The target is a Tat pathway signal sequence domain protein from Alphaproteobacteria.

Target sequence: MPLRPFAATLALLLCSPALAQAPASAPASLVLELNALQPAEAGCRVTFLATNRLGGRLDRAAVELALFDAAGTIDRIVTLDFKDLSVDKTKVLQFELAGLQCDGLGRLLVNDITACEGAISPPTICLDALETSTRLDVDFGV

Starting minibinder sequence: GPEDDFDPYEMQIFEYWLRRFREARANGSPEYEEIREALARFLERVAKNKEEMLEFMREQEVIAA

This is the structural model for those sequences.
Amino acid sequence: MPLRPFAATLALLLCSPALAQAPASAPASLVLELNALQPAEAGCRVTFLATNRLGGRLDRAAVELALFDAAGTIDRIVTLDFKDLSVDKTKVLQFELAGLQCDGLGRLLVNDITACEGAISPPTICLDALETSTRLDVDFGV
Amino acid sequence: GPEDDFDPYEMQIFEYWLRRFREARANGSPEYEEIREALARFLERVAKNKEEMLEFMREQEVIAA
Repeated sequence: MPLRPFAATLALLLCSPALAQAPASAPASLVLELNALQPAEAGCRVTFLATNRLGGRLDRAAVELALFDAAGTIDRIVTLDFKDLSVDKTKVLQFELAGLQCDGLGRLLVNDITACEGAISPPTICLDALETSTRLDVDFGV
Repeated sequence: GPEDDFDPYEMQIFEYWLRRFREARANGSPEYEEIREALARFLERVAKNKEEMLEFMREQEVIAA
């Protein structure tokens, strides 16, 4: 009695390579932390921690800050030059602001990014991906 | 003017740059162009009505008439 010769099973290798799901990449960010305010002889020393998580080196980053006192009145607007920021490296940045009393400061507002240059795209990414935090009772944000 | 819709922080930044601009113009400050550009950048970023902003900047001599 005749044998049936029709089982050409095209075995599609359903290889789901689930060997290693890489951790999802964090969204790109430029992380700025207001870390300390320390009285200095001629004013106030402001310490930032900057971490470049944009995926490319910044050859120059500069931030324009509007400073408001504890009463909410503007004190000054200053540009702080953070210079170069290596990828994923936390950099400590200190700036002496003449004539500023540390305990009178209420808020630092990022008014503008005046330099965002390097192996990054688009040129607006420093502001668009900006993440601010503070360790102090002084507000720091956009 | 363009400042009609500014929040309290924007209003203070606006008044700060406008004061700095008027002082630098009156005194012939070497920082005049830097301050003029800072005021223009601020208004371009925050003003909601472009035509009103441009009219204000021309009237105040922030840009050419």

All structures and binding changes here are computed by a model, not measured.

## Trial 1: positions 17 and 48

Changing the binder's tryptophan 17 to phenylalanine and lysine 48 to proline is predicted to improve binding. The smaller ring rests against target Ile77, as tryptophan does, while loop position 48 makes no lasting target contact in either form. The contacts do not explain the gain. Both replacements are kept.

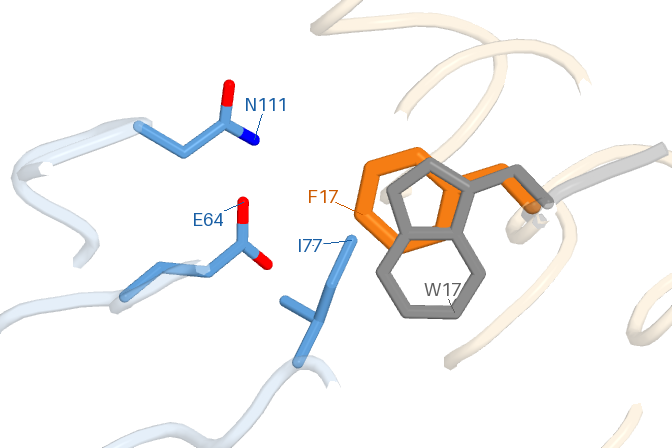
Tryptophan 17 to phenylalanine, with the old side chain gray, the new one orange, and target Glu64, Ile77 and Asn111 blue. These views use one predicted model apiece and draw its polar contacts as dashes; the text follows the consensus of the predictions, so the two can differ.

## Trial 2: positions 9, 17, 38 and 45

Tyrosine 9 to phenylalanine, phenylalanine 17 to tryptophan, alanine 38 to arginine and arginine 45 to threonine together have a strongly negative predicted effect. The variant cannot be placed reliably on the target. In the best design so far, Arg45 hydrogen bonds to target Asn111, which a short threonine may fail to reach.

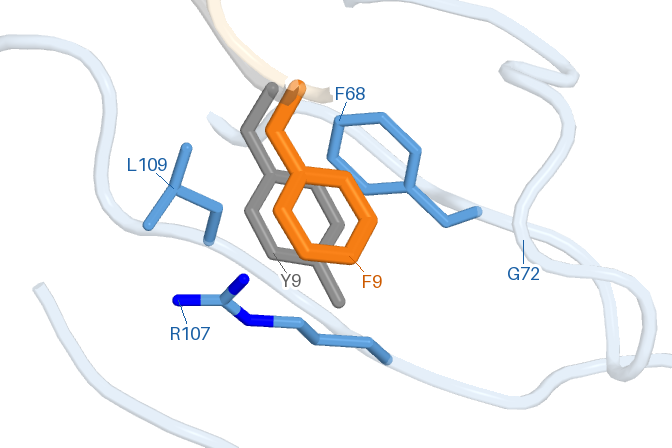
Tyrosine 9 to phenylalanine, with target Phe68, Arg107 and Leu109.

## Trial 3: positions 26, 51 and 60

With alanine 26 to arginine, glutamate 51 to proline and glutamine 60 to asparagine, predicted binding is essentially unchanged. None of these positions consistently touches the target before or after, which fits the outcome. The variant is set aside.

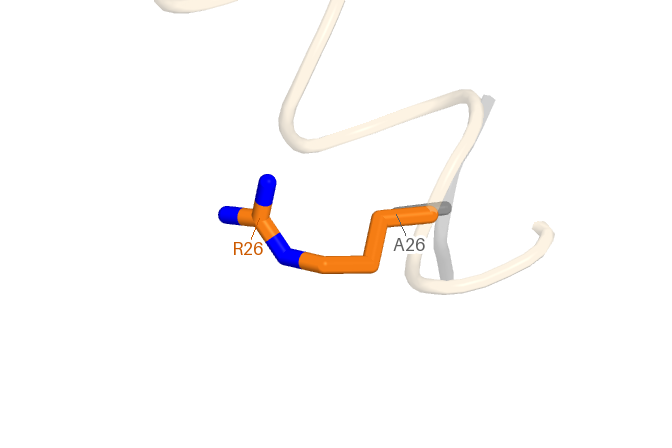
Alanine 26 to arginine, with no target residue close enough to draw.

## Trial 4: positions 12, 13, 42 and 45

Glutamine 12 to tyrosine, isoleucine 13 to methionine, phenylalanine 42 to tryptophan and arginine 45 to leucine are predicted to impair binding severely. No dependable complex emerges. Binder Gln12 normally hydrogen bonds to the backbone of target Gly72 and Ile74, a geometry tyrosine probably cannot copy, and leucine lacks the polar end of Arg45.

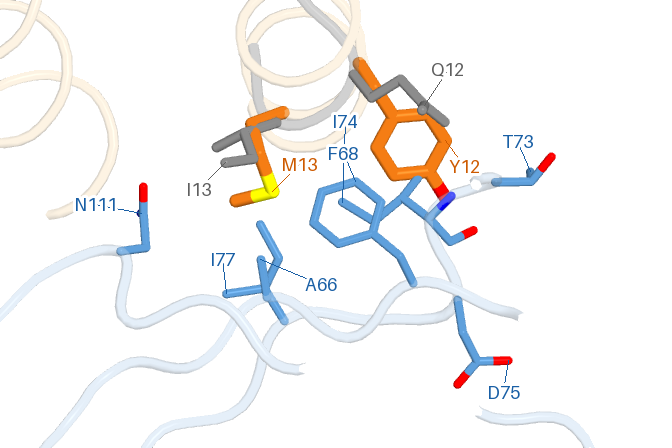
Glutamine 12 to tyrosine and isoleucine 13 to methionine, overlaid on the earlier pose near target Phe68, Ile74 and Ile77.

## Trial 5: positions 13, 16 and 17

After isoleucine 13 to valine, tyrosine 16 to aspartate and phenylalanine 17 to tyrosine, predicted affinity is far lower. All three original residues lean on target Ile77. The new arrangement is uncertain, but smaller or more polar side chains plausibly cover this nonpolar patch less well.

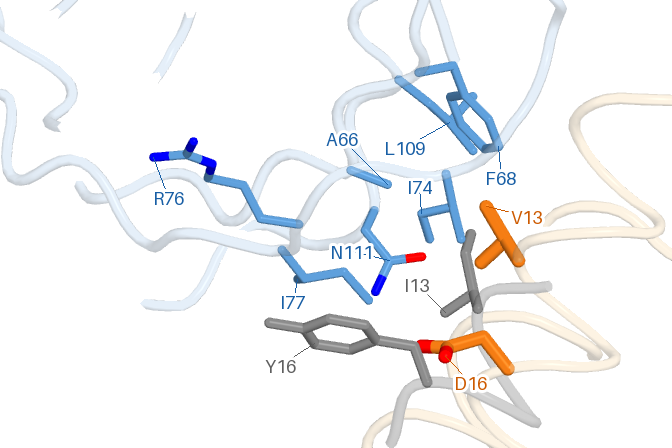
Isoleucine 13 to valine and tyrosine 16 to aspartate, with target Ala66, Ile74, Arg76 and Ile77.

## Trial 6: positions 13, 17, 30 and 61

The replacements are isoleucine 13 to leucine, phenylalanine 17 to leucine, proline 30 to serine and glutamate 61 to glycine. Predicted binding is greatly reduced, with no trustworthy placement. Of the original residues, only Ile13 and Phe17 steadily contact the target. Leucine keeps both sites nonpolar, so shape may matter as well as hydrophobicity.

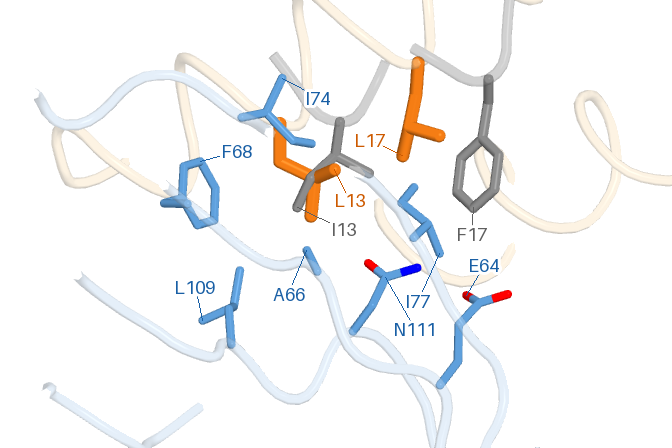
Isoleucine 13 and phenylalanine 17, each changed to leucine, near target Ala66, Phe68 and Ile77.

## Trial 7: positions 44, 51 and 60

Glutamate 44 to tyrosine, glutamate 51 to proline and glutamine 60 to asparagine leave predicted affinity about the same. Neither the old nor the new side chains engage the target steadily. The best design so far remains that of trial 1.

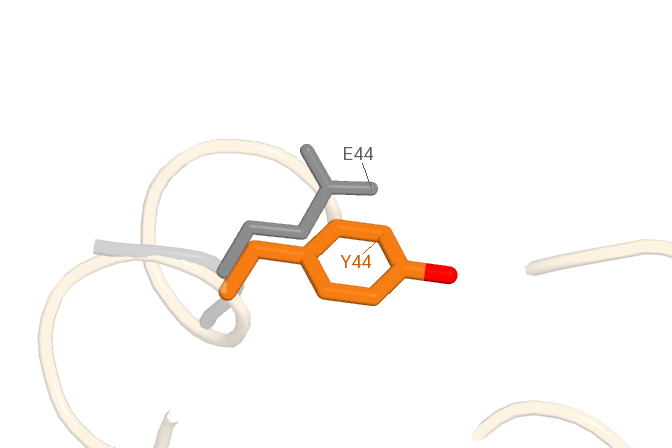
Glutamate 44 to tyrosine, with no target residue within drawing range.

## Trial 8: positions 2, 20, 51 and 60

For proline 2 to phenylalanine, arginine 20 to glutamate, glutamate 51 to proline and glutamine 60 to asparagine, the predicted effect is positive. None has a persistent target contact before or after, so the interface offers no explanation. Pro51 and Asn60 also appear in two neutral trials, pointing tentatively to position 2 or 20. All four replacements carry forward.

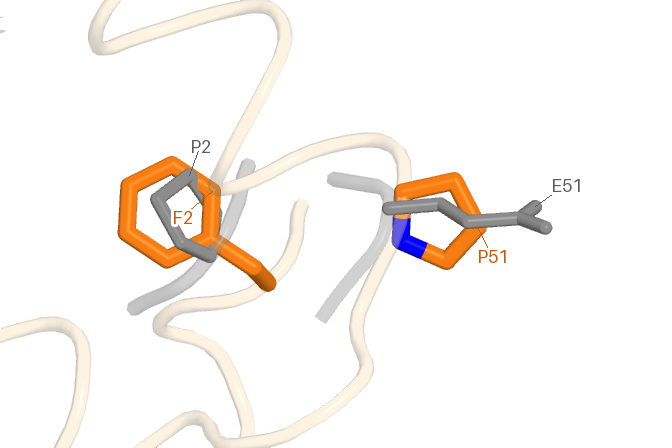
Proline 2 to phenylalanine and glutamate 51 to proline, with no target residue near enough to show.

## Trial 9: positions 9, 12 and 16

Tyrosine 9 to valine, glutamine 12 to tyrosine and tyrosine 16 to histidine sharply reduce predicted binding. In the best design so far, these positions cover a surface that includes target Phe68, Ile74 and Ile77. The variant has no clear binding mode, perhaps because it gives up both packing and Gln12's hydrogen bonds.

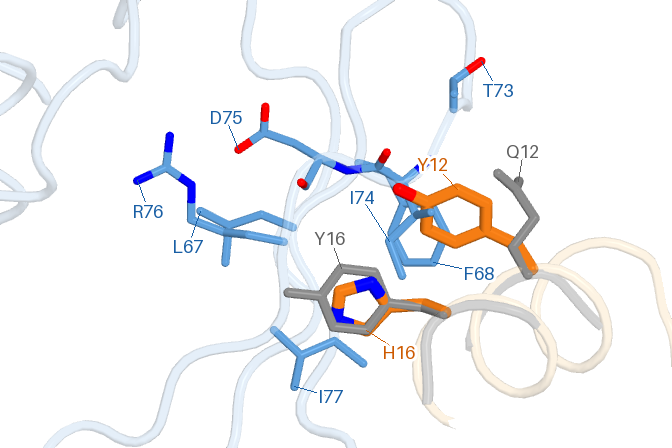
Glutamine 12 to tyrosine and tyrosine 16 to histidine, superimposed on the earlier pose beside target Phe68, Ile74 and Arg76.

## Trial 10: positions 12, 13 and 16

With glutamine 12 to methionine, isoleucine 13 to methionine and tyrosine 16 to valine, predicted affinity is much lower. The new contacts cannot be read with confidence. Methionine lacks glutamine's hydrogen-bonding amide, and valine is probably too small to span target Ile74, Arg76 and Ile77 as binder Tyr16 does.

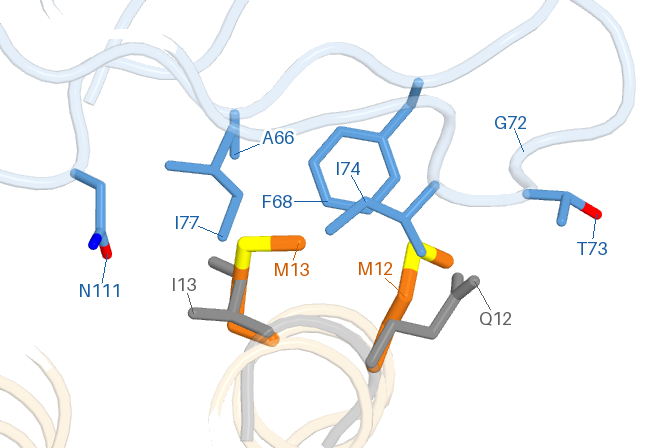
Glutamine 12 and isoleucine 13, each changed to methionine, overlaid on the earlier pose near target Phe68, Gly72 and Ile74.

## Trial 11: positions 13, 42 and 45

Isoleucine 13 to alanine, phenylalanine 42 to leucine and arginine 45 to tyrosine are predicted to impair binding greatly. The binder's placement becomes unreliable. Alanine removes most of a packing side chain, and tyrosine cannot reproduce Arg45's salt bridge to target Asp112. Either loss could contribute.

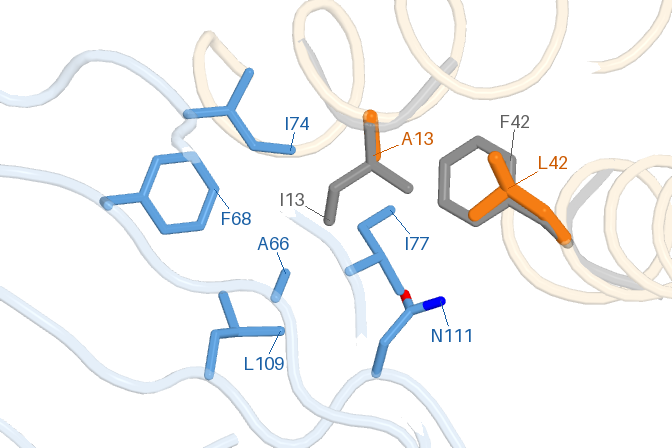
Isoleucine 13 to alanine and phenylalanine 42 to leucine, set on the earlier pose with target Ala66, Ile77 and Asn111.

## Trial 12: positions 9 and 45

For tyrosine 9 to phenylalanine with arginine 45 to proline, the predicted effect is strongly negative, and no convincing complex forms. Proline removes the charge that pairs with target Asp112 and may distort the binder's second helix. That seems a likelier cause than losing Tyr9's hydroxyl, though neither replacement is tested alone.

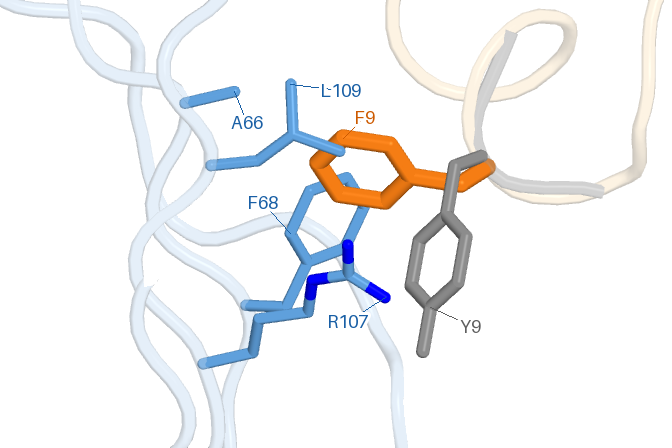
Tyrosine 9 to phenylalanine, overlaid on the earlier pose beside target Phe68, Arg107 and Leu109.

## Trial 13: positions 9, 44 and 61

After tyrosine 9 to aspartate, glutamate 44 to tyrosine and glutamate 61 to glycine, predicted affinity is higher. Asp9 still touches target Phe68 and Leu109, and forms a salt bridge with target Arg107 where tyrosine only packs. Positions 44 and 61 remain without steady contacts, so the charge pair is a plausible, though not isolated, cause. Binder Ile13 loses its contact with target Phe68. All three replacements are kept.

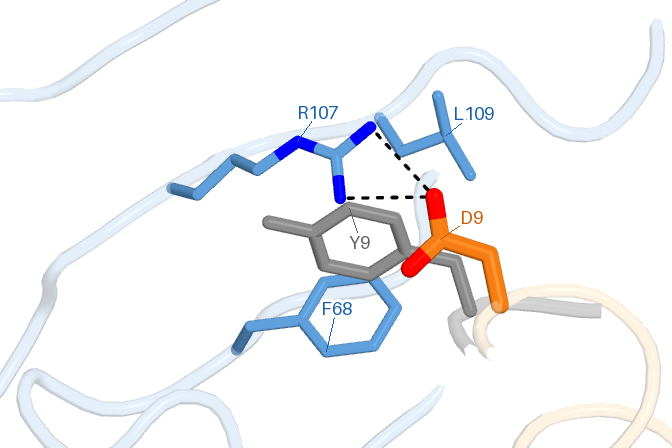
Tyrosine 9 to aspartate, with target Phe68, Arg107 and Leu109.

## Trial 14: positions 13, 41, 42 and 45

Isoleucine 13 to valine, arginine 41 to leucine, phenylalanine 42 to methionine and arginine 45 to leucine greatly reduce predicted binding. In the best design so far, Arg41 pairs with target Glu64, and both arginines pair with target Asp112. The variant's position is unresolved, but leucines would presumably leave those acids without partners.

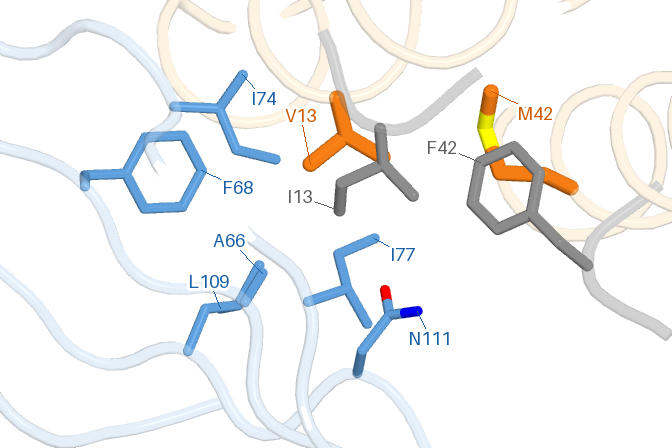
Isoleucine 13 to valine and phenylalanine 42 to methionine, near target Ala66, Ile77 and Asn111.

## Trial 15: positions 16, 17, 41 and 42

Tyrosine 16 to asparagine, phenylalanine 17 to isoleucine, arginine 41 to leucine and phenylalanine 42 to tryptophan have a large negative predicted effect. There is no reliable structure to inspect. The variant removes both the rings against target Ile77 and Arg41's charge, so the damage may involve two binder helices.

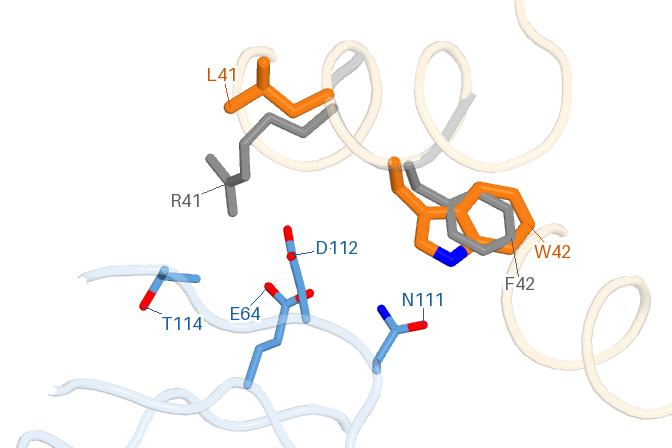
Arginine 41 to leucine and phenylalanine 42 to tryptophan, superimposed on the earlier pose near target Glu64, Asn111 and Asp112.

## Trial 16: positions 9 and 13

With aspartate 9 to tyrosine and isoleucine 13 to valine, predicted affinity is far lower. Tyr9 lies against target Phe68 and Arg107, without the salt bridge or the Leu109 contact. Val13 retains target Ile77 but loses Ala66 and Asn111, and binder Tyr16 loses its hydrogen bond to the Ile77 backbone. Since earlier designs tolerate Tyr9, the shorter valine probably shares responsibility.

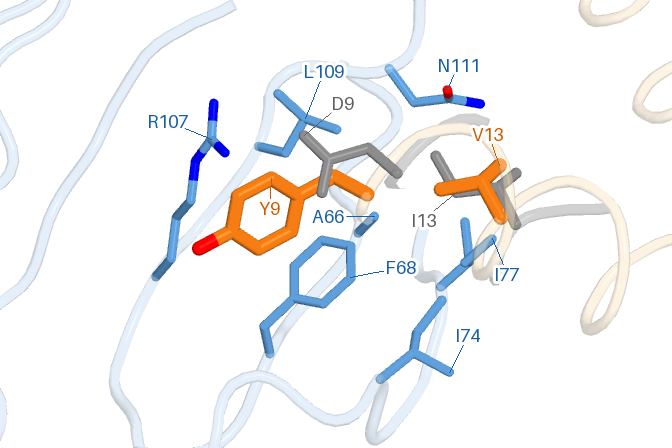
Aspartate 9 to tyrosine and isoleucine 13 to valine, with target Ala66, Phe68, Ile77 and Arg107.

## The best design overall

The design from trial 13 combines the replacements of trials 1, 8 and 13. Its predicted binding is greatly improved over the start, and its interface is modelled with confidence.

Final sequence: GFEDDFDPDEMQIFEYFLREFREARANGSPEYEEIREALARFLYRVAPNKPEMLEFMRENGVIAA

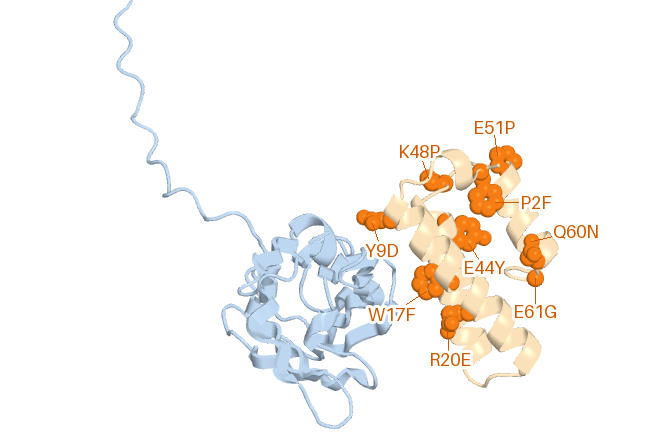
The final complex, with the target pale blue, the binder pale orange, and side chains that differ from the start as orange spheres.

## What the predictions favor

On the binder's first helix, the predictions favor nonpolar packing combined with well-placed polar groups. Acidic Asp9 pairs with target Arg107, and Gln12 offers an amide to the backbone of target Gly72 and Ile74. Branched Ile13 fits against target Ala66, Ile77 and Asn111. Aromatic Tyr16 covers target Ile74, Arg76 and Ile77 and hydrogen bonds to the Ile77 backbone, while Phe17 adds another ring against that residue.

On the second helix, they favor long, positively charged side chains: Arg41 for target Glu64 and Asp112, and Arg45 for target Asn111 and Asp112.

The predictions argue against shrinking or reshaping Ile13, giving up Gln12 or Tyr16, or neutralizing either arginine. Every variant that alters one of these residues fares far worse, although always alongside other replacements, so their individual importance remains an inference.